Mutating a nanobody against a DUF4177 domain-containing protein

Target, a DUF4177 domain-containing protein from Sphingomonadales: MSAGKEFLAWDYHFASEGHSVPSPEFLRTKLTEFYEQGWSLVSAVPYTERGQEGFTTGIMHYLDRVIRP

Starting nanobody, numbered sequentially along the chain: QVQLVESGGGLVQAGGSLRLSCVVSGSDFNSYDYGWYRQAPGKQRELVAAILTTGTTFYVDSVKGRFTISKDNAKKTVYLQMNSLKPEDTADYFCNLESPYSTSIQVWGQGTQVTVSS

The predicted pose of the binder on its target:
């Protein structure tokens, strides 16, 4: 029987009060923990919070994981 | 409703220590990531330390080896032990609760002031 997949969207909004940039160390820590739970990164998409046009304010991460039958 | 209440701030000499406490109410304490942030006058609020649902900890380089984040599940309390304090650690310190799946889903405490004199 083939295994199914499940999906997760992790929202990393690194700008909370202005012009912050993503923390590479925090990002690595979170992604490593997702990986250890069986998740794989499918896509990472930068986004802009409304009212902050011209600035990236977050990165949406889409992950999947194989489900054992 | 979720509430976070910080305490333990104050005035301390350089080289001294303080322990901040953050009591969390109104939530499933074990389902969230917790962090300590700080904001000095004229600066943006920055993450200092975090403890994830798994118990994994994160620290910014400027505090590694000096600060320790921990939690007590029975008391629903998050701690920040601050040793070897420096004047540049002077700031308002805020406890934060975040969803492990979205940092946009967060609750903040009111903050506690830490002042380190030379």
């Amino acid at each position: 029987m083939s295994a199914g997949k499940e999906f997760l969207a992790w929202d990393y909004h690194f700008a909370s009060e202005g012009h912050s940039v993503p923390s590479p160390e925090f990002l690595r820590t979170k992604l490593t923990e997702f990986y250890e739970q069986g998740w794989s990164l499918v896509s990472a998409v930068p986004y802009t919070e409304r009212g902050q046009e011209g600035f990236t304010t977050g990165i949406m991460h889409y992950l999947d994981r194989v489900i054992r039958p | 409703q979720v509430q976070l209440v910080e305490s333990g701030g104050g005035l301390v000499q350089a080289g001294g220590s303080l322990r901040l406490s953050c009591v969390v109410s109104g939530s499933d304490f074990n389902s969230y990531d917790y962090g300590w942030y700080r904001q000095a006058p004229g600066k943006q609020r920055e993450l200092v330390a975090a403890i994830l649902t798994t118990g994994t900890t994160f620290y910014v380089d400027s505090v590694k080896g000096r600060f320790t984040i921990s939690k007590d599940n029975a008391k629903k309390t998050v701690y920040l032990q601050m040793n070897s304090l420096k004047p540049e650690d002077t700031a308002d310190y805020f406890c934060n609760l975040e969803s492990p799946y979205s940092t946009s889903i967060q609750v903040w405490g009111q903050g506690t002031q830490v002042t380190v004199s030379s």

All structures and changes in binding described here were predicted by computer, and none was measured.

1. The starting nanobody served as the first template, meaning the best design so far. It received S102K in CDR3, where the serine had hydrogen-bonded to and packed against D11 on a target strand. Computed binding went down sharply, and no reliable pose emerged. Lysine might seem a natural partner for an aspartate, but this spot probably needed a short hydrogen-bonding group, which a long, flexible amine could not replace.

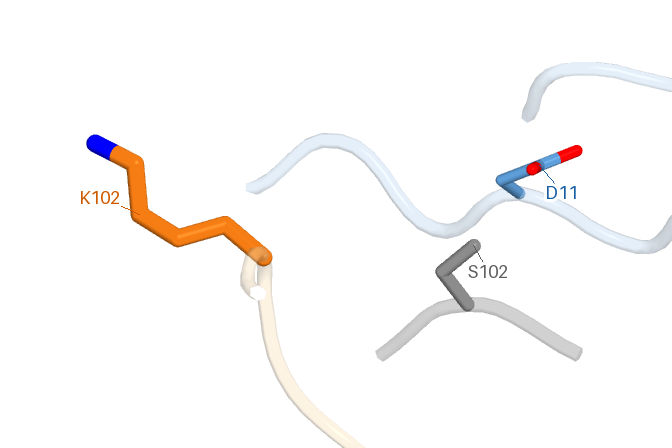
S102K laid onto the template's pose beside target D11, with the old side chain in gray, the new one in orange and target residues in blue. Here and below, any dashes link polar atoms that lie close in one sampled model; the description keeps to bonds found in a majority of the models.

2. This design combined S102N with S104Y. Both CDR3 serines had hydrogen-bonded to target D11, and S104 also to target H13. Computed binding went down. N102 only grazed the target's W10 and D11, while Y104 packed on its H13 and hydrogen-bonded to its E49. These contacts and small gains elsewhere apparently did not repay the loss of both serine bonds to D11.

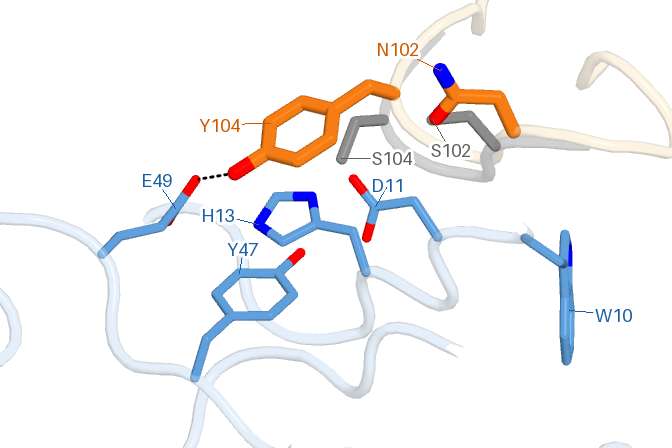
S102N and S104Y with target W10, D11, H13, Y47 and E49.

3. D33E lengthened the CDR1 aspartate that formed a salt bridge with target K30, and S102M replaced the serine bonded to target D11. The result was a drop in computed binding. The new glutamate kept the salt bridge, but M102 found no stable partner and the pose shifted. Binder Y101 and T103 lost their backbone hydrogen bonds to D11, and P100 lost its bond to K30, while the framework picked up target G18 and V21. Disrupted pairing between CDR3 and the target strand was the likely cost, though neither mutation was tested alone.

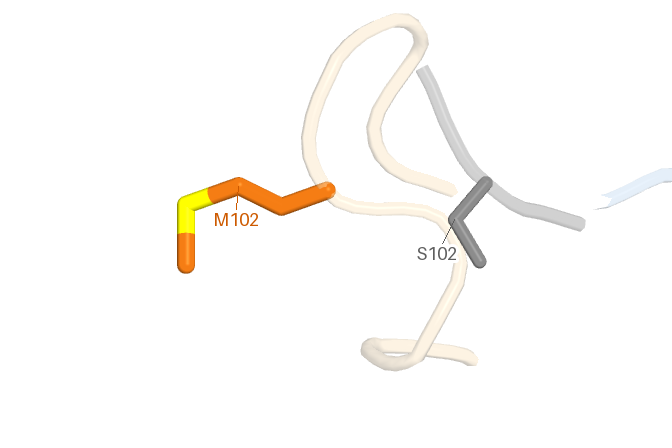
S102M, with the old binder laid onto the new pose and no target residue close enough to draw.

4. F58G removed a CDR2 ring that had rested on E25 and F26 in the target helix. Computed binding went up, and this design became the template. G58 itself hardly reached target T29, and binder T56 stopped packing on target E33. However, binder A50 and T103 now packed on target F26, and L52 on target T29. The ring may have been holding its neighbours away from the helix, so a residue that makes contacts is not necessarily the best occupant of its position.

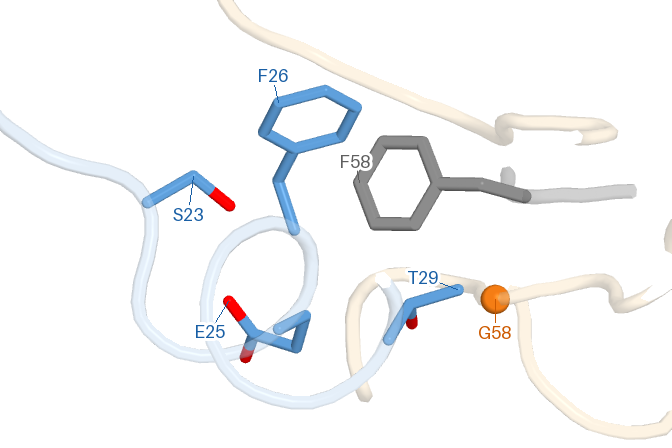
F58G with target S23, E25, F26 and T29.

5. T53S and T103N came next. In CDR2, T53 had only brushed target E33. In CDR3, T103 had paired its backbone with target D11, hydrogen-bonded to the backbone of target H13, and packed on target Y12 and F26. Computed binding fell steeply, leaving no dependable pose. T103 had much more to lose, and asparagine lacks its branched, strand-favoring shape, but the paired change left the blame uncertain.

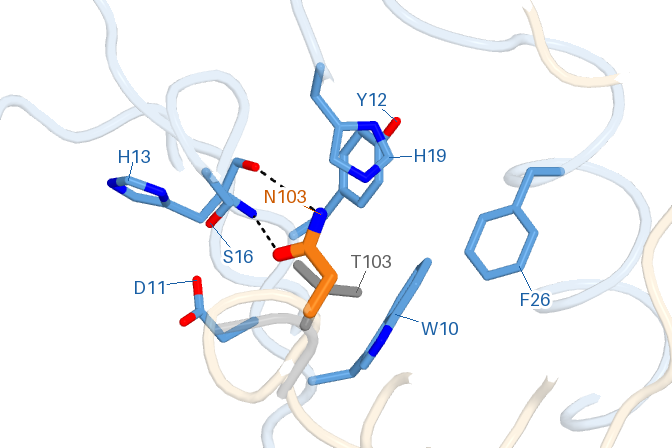
T103N among target W10, D11, Y12, H13, S16, H19 and F26.

6. S102G stripped away the side chain that hydrogen-bonded to and lay against target D11. Down went computed binding, by a wide margin, and the complex could not be placed with confidence. Since glycine adds no bulk, crowding could not be the whole story at this position. The serine hydroxyl probably mattered in itself, and glycine may also have loosened the loop.

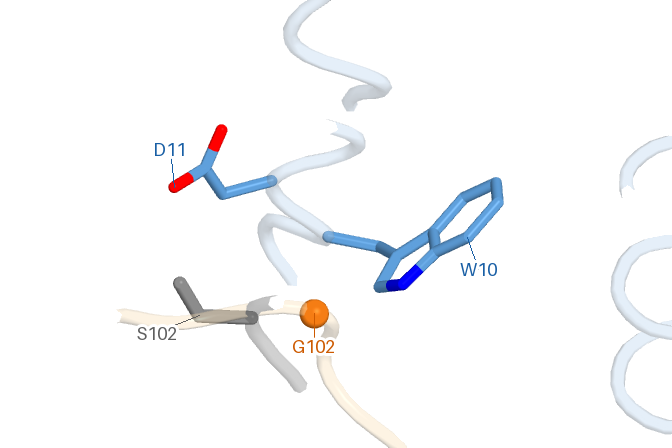
S102G laid onto the template's pose near target W10 and D11.

7. Two CDR2 residues changed together in L52N and Y59T. The leucine had lain across T29, K30 and E33 of the target helix, whereas the tyrosine had scarcely met target E25. Computed binding went far down, with no trustworthy pose. Even charged residues such as lysine and glutamate offer carbon stems for leucine to cover, and a polar amide would plausibly do that poorly. A contribution from Y59T could not be excluded.

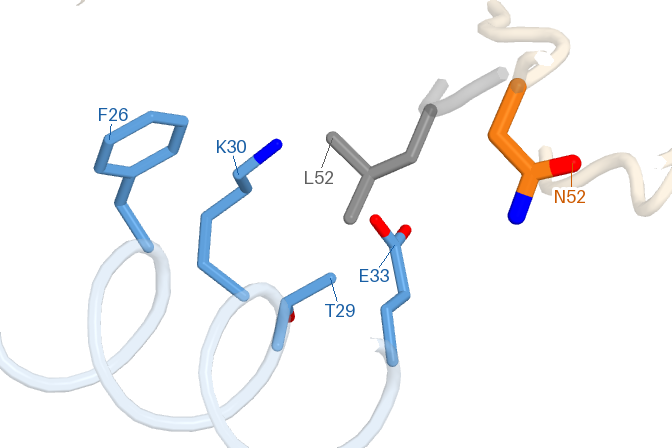
L52N with target F26, T29, K30 and E33.

8. S102N was now made alone, swapping the hydroxyl bonded to target D11 for an amide. A large fall in computed binding followed, and the model settled on no convincing pose. Asparagine can donate hydrogen bonds, so polarity was evidently not enough. Taken with lysine, methionine and glycine, it suggested that the site needed both serine's size and its hydroxyl. The milder fall in design 2 had involved a different template and a second mutation.

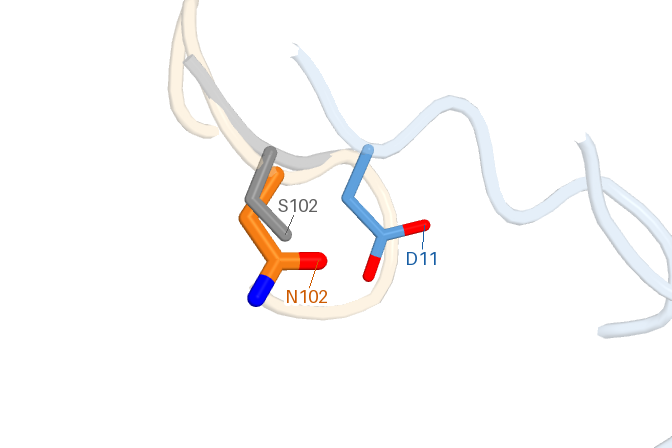
S102N beside target D11.

9. T103R put a long, positive side chain in place of the threonine that packed on target Y12 and F26 and bonded to the target backbone at D11 and H13. This sent computed binding steeply down, and the pose became unreliable. A space bordered by aromatic rings and strand backbone probably suited a compact, partly nonpolar residue and had little room for arginine.

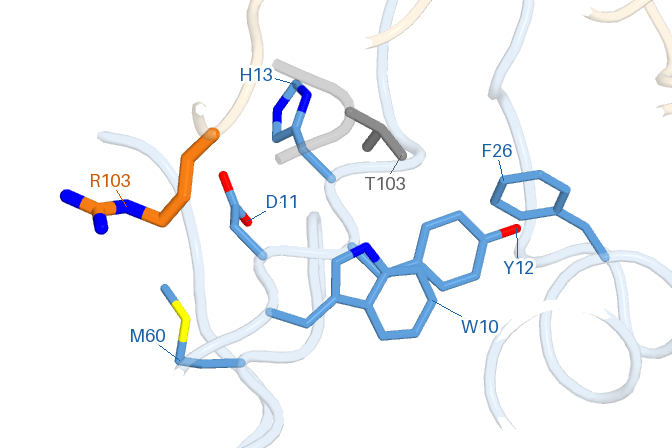
T103R laid onto the template's pose with target W10, D11, Y12, H13, F26 and M60.

10. The next design carried D33N and L52S. Binder D33 had formed a salt bridge with target K30, though it also sat near the like charge of target E33, and L52 had covered target T29, K30 and E33. Computed binding dropped heavily, without a credible pose to inspect. Removing a charge pair and a nonpolar cover together probably left K30 poorly held, and any relief of repulsion did not compensate. The two effects could not be separated.

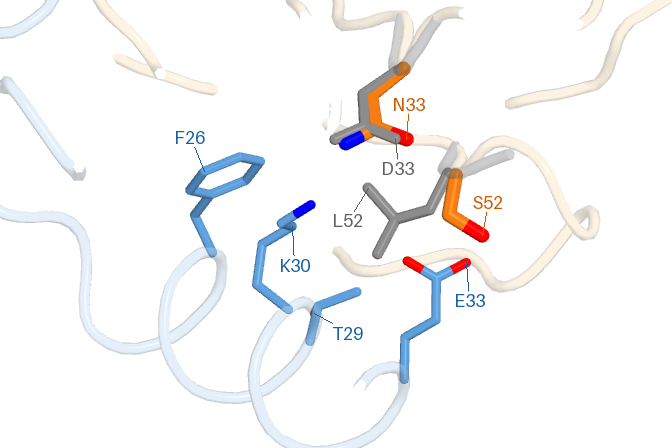
D33N and L52S laid onto the template's pose with target F26, T29, K30 and E33.

11. E98D shortened a CDR3 glutamate that had hydrogen-bonded to H19 in a target loop. Computed binding stayed about level, and the template was kept. D98 lost that bond and made only glancing contact with target F26. The bond apparently contributed little, as can happen when water competes for the same polar groups.

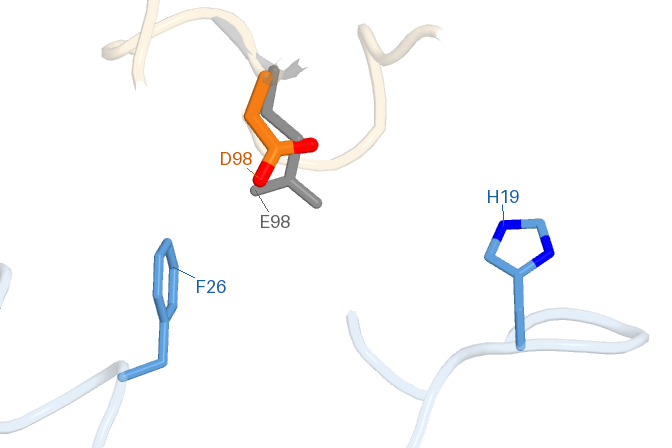
E98D with target H19 and F26.

12. T54S and T56L both lay in CDR2. T54 had packed on target E33 and made side-chain and backbone hydrogen bonds to it, while T56 had only skimmed target T29, E33 and E36. Computed binding rose, and both mutations entered the template. S54 kept all of the threonine's contacts, and L56 packed on target T29, T32 and E33. Leucine's longer nonpolar reach along the helix was the likelier source of the gain, although it was not tested separately.

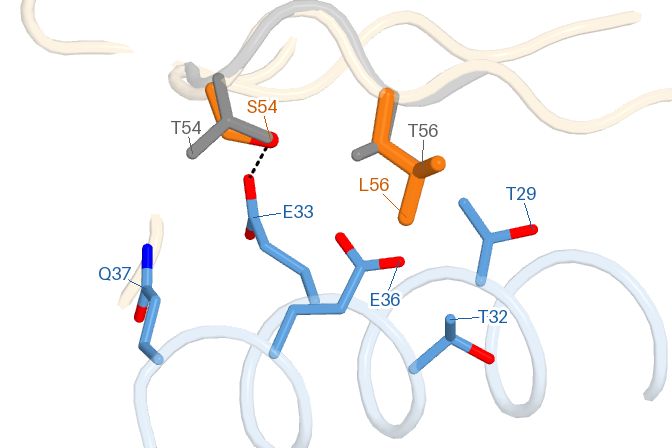
T54S and T56L with target T29, T32, E33, E36 and Q37.

13. G58Y placed a ring on the CDR2 residue that lay just within reach of target T29, and S104R replaced a CDR3 serine hydrogen-bonded to target D11. There was little change in computed binding, so neither was carried forward. Y58 packed on target E25 and F26. R104 formed salt bridges with the target's D11 and E49, packed on its H13 and hydrogen-bonded to its Y47. The framework also gained contacts, but binder L56 lost target T29. A benefit from arginine may have offset a cost from the ring, or both may have been neutral.

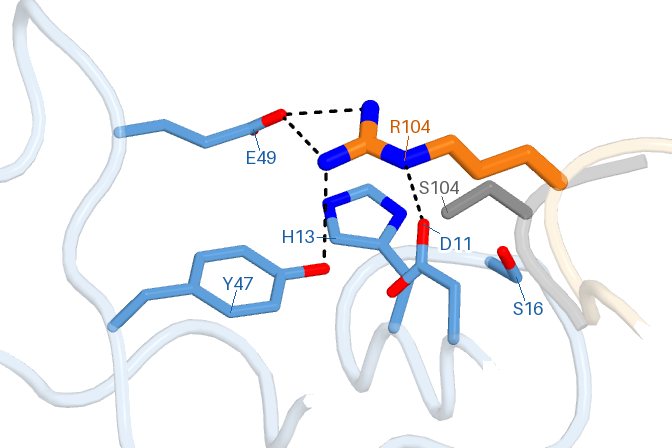
S104R with target D11, H13, S16, Y47 and E49.

14. S54T restored threonine at the position bonded to target E33. Alongside it, T103S took a methyl group from the residue that packed on target Y12 and F26 and bonded to the target strand. This pair brought computed binding down. T54 made the same contacts as the serine had, whereas S103 kept its hydrogen bonds to the strand but lost the packing on both rings. That pointed to the missing methyl, without proving it.

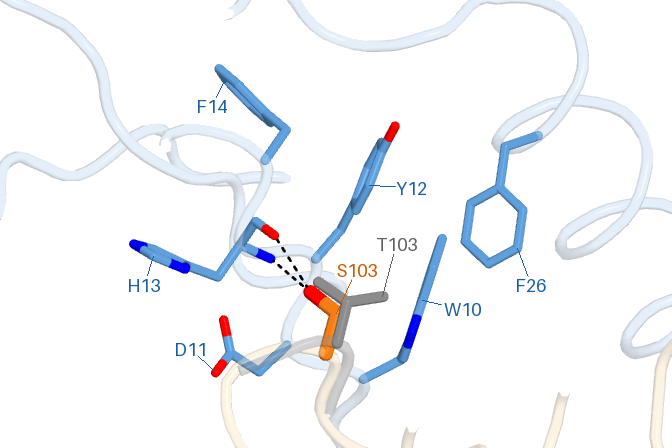
T103S with target W10, D11, Y12, H13, F14 and F26.

15. T57P and G58A altered adjacent CDR2 residues, each of which had been in only faint contact with target T29. Up went computed binding, and this design took over as the template. P57 remained marginal, but A58 packed on T29. In the framework, Y37 gained target G18 and H19, and Q44 hydrogen-bonded to target S20, while S104 in CDR3 lost its bond to target D11. Alanine may have filled a small gap without a ring's bulk, and proline may have stiffened the backbone. Their separate shares remained unknown.

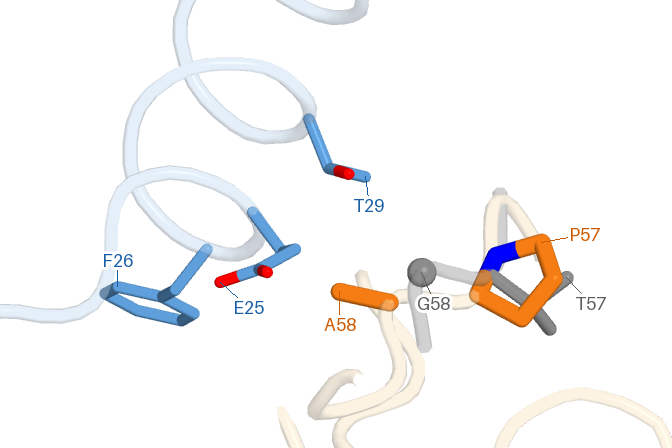
T57P and G58A with target E25, F26 and T29.

16. T103S was made by itself. In this template the threonine packed on target Y12, H19 and F26 and had hydrogen bonds involving target D11, H13 and S16. Computed binding went down, and the mutation was dropped. S103 held on to the backbones of D11 and H13 but lost the packing and the S16 bond, and binder L47 lost target F26. This supported the reading of design 14: the methyl group probably filled a space among the rings that serine left open.

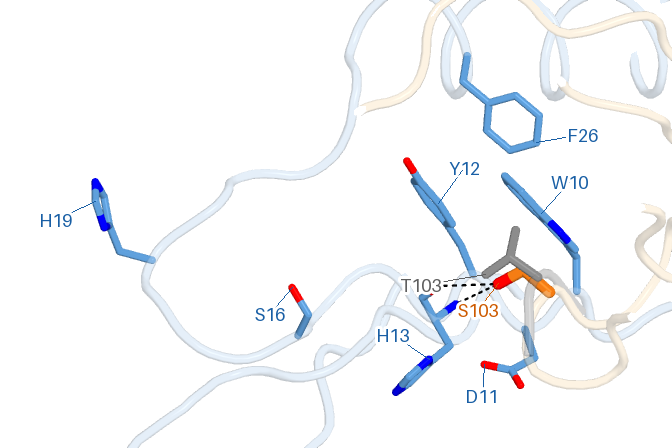
T103S with target W10, D11, Y12, H13, S16, H19 and F26.

Design 15 was the best overall. It differed from the start by T54S, T56L, T57P and F58A, all in CDR2, and had far higher computed binding and a confidently predicted interface.

Its sequence was: QVQLVESGGGLVQAGGSLRLSCVVSGSDFNSYDYGWYRQAPGKQRELVAAILTSGLPAYVDSVKGRFTISKDNAKKTVYLQMNSLKPEDTADYFCNLESPYSTSIQVWGQGTQVTVSS

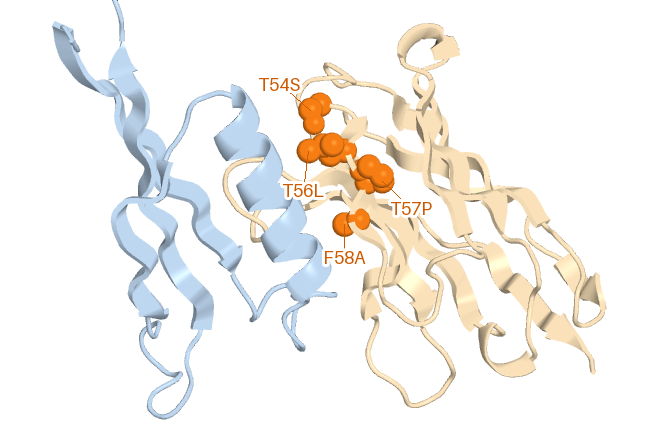
The whole final complex, with the target in pale blue, the binder in pale orange and side chains that differ from the start as orange spheres.

Along the target strand, the predictions favored a CDR3 that paired its backbone with D11 through binder Y101 and T103. Binder position 102 needed serine's small hydroxyl against D11, and position 103 needed threonine, with a hydroxyl for the strand and a methyl for target Y12 and F26. Every design that changed either residue had lower computed binding. Binder positions 98 and 104 looked more tolerant.

Along the target helix, the predictions favored an acid at binder position 33 facing K30, leucines at 52 and 56 covering the stretch from T29 to E33, and a small hydroxyl residue at 54 bonding to E33. Position 58 did best with a small side chain, ultimately alanine next to P57, which seemed to let neighbouring residues settle on target F26 and T29. Several of these preferences rested on paired mutations and were therefore less certain. The changes to avoid were long or charged residues at 102 and 103, loss of the hydroxyl at 102 or the methyl at 103, and probably polar replacements for L52.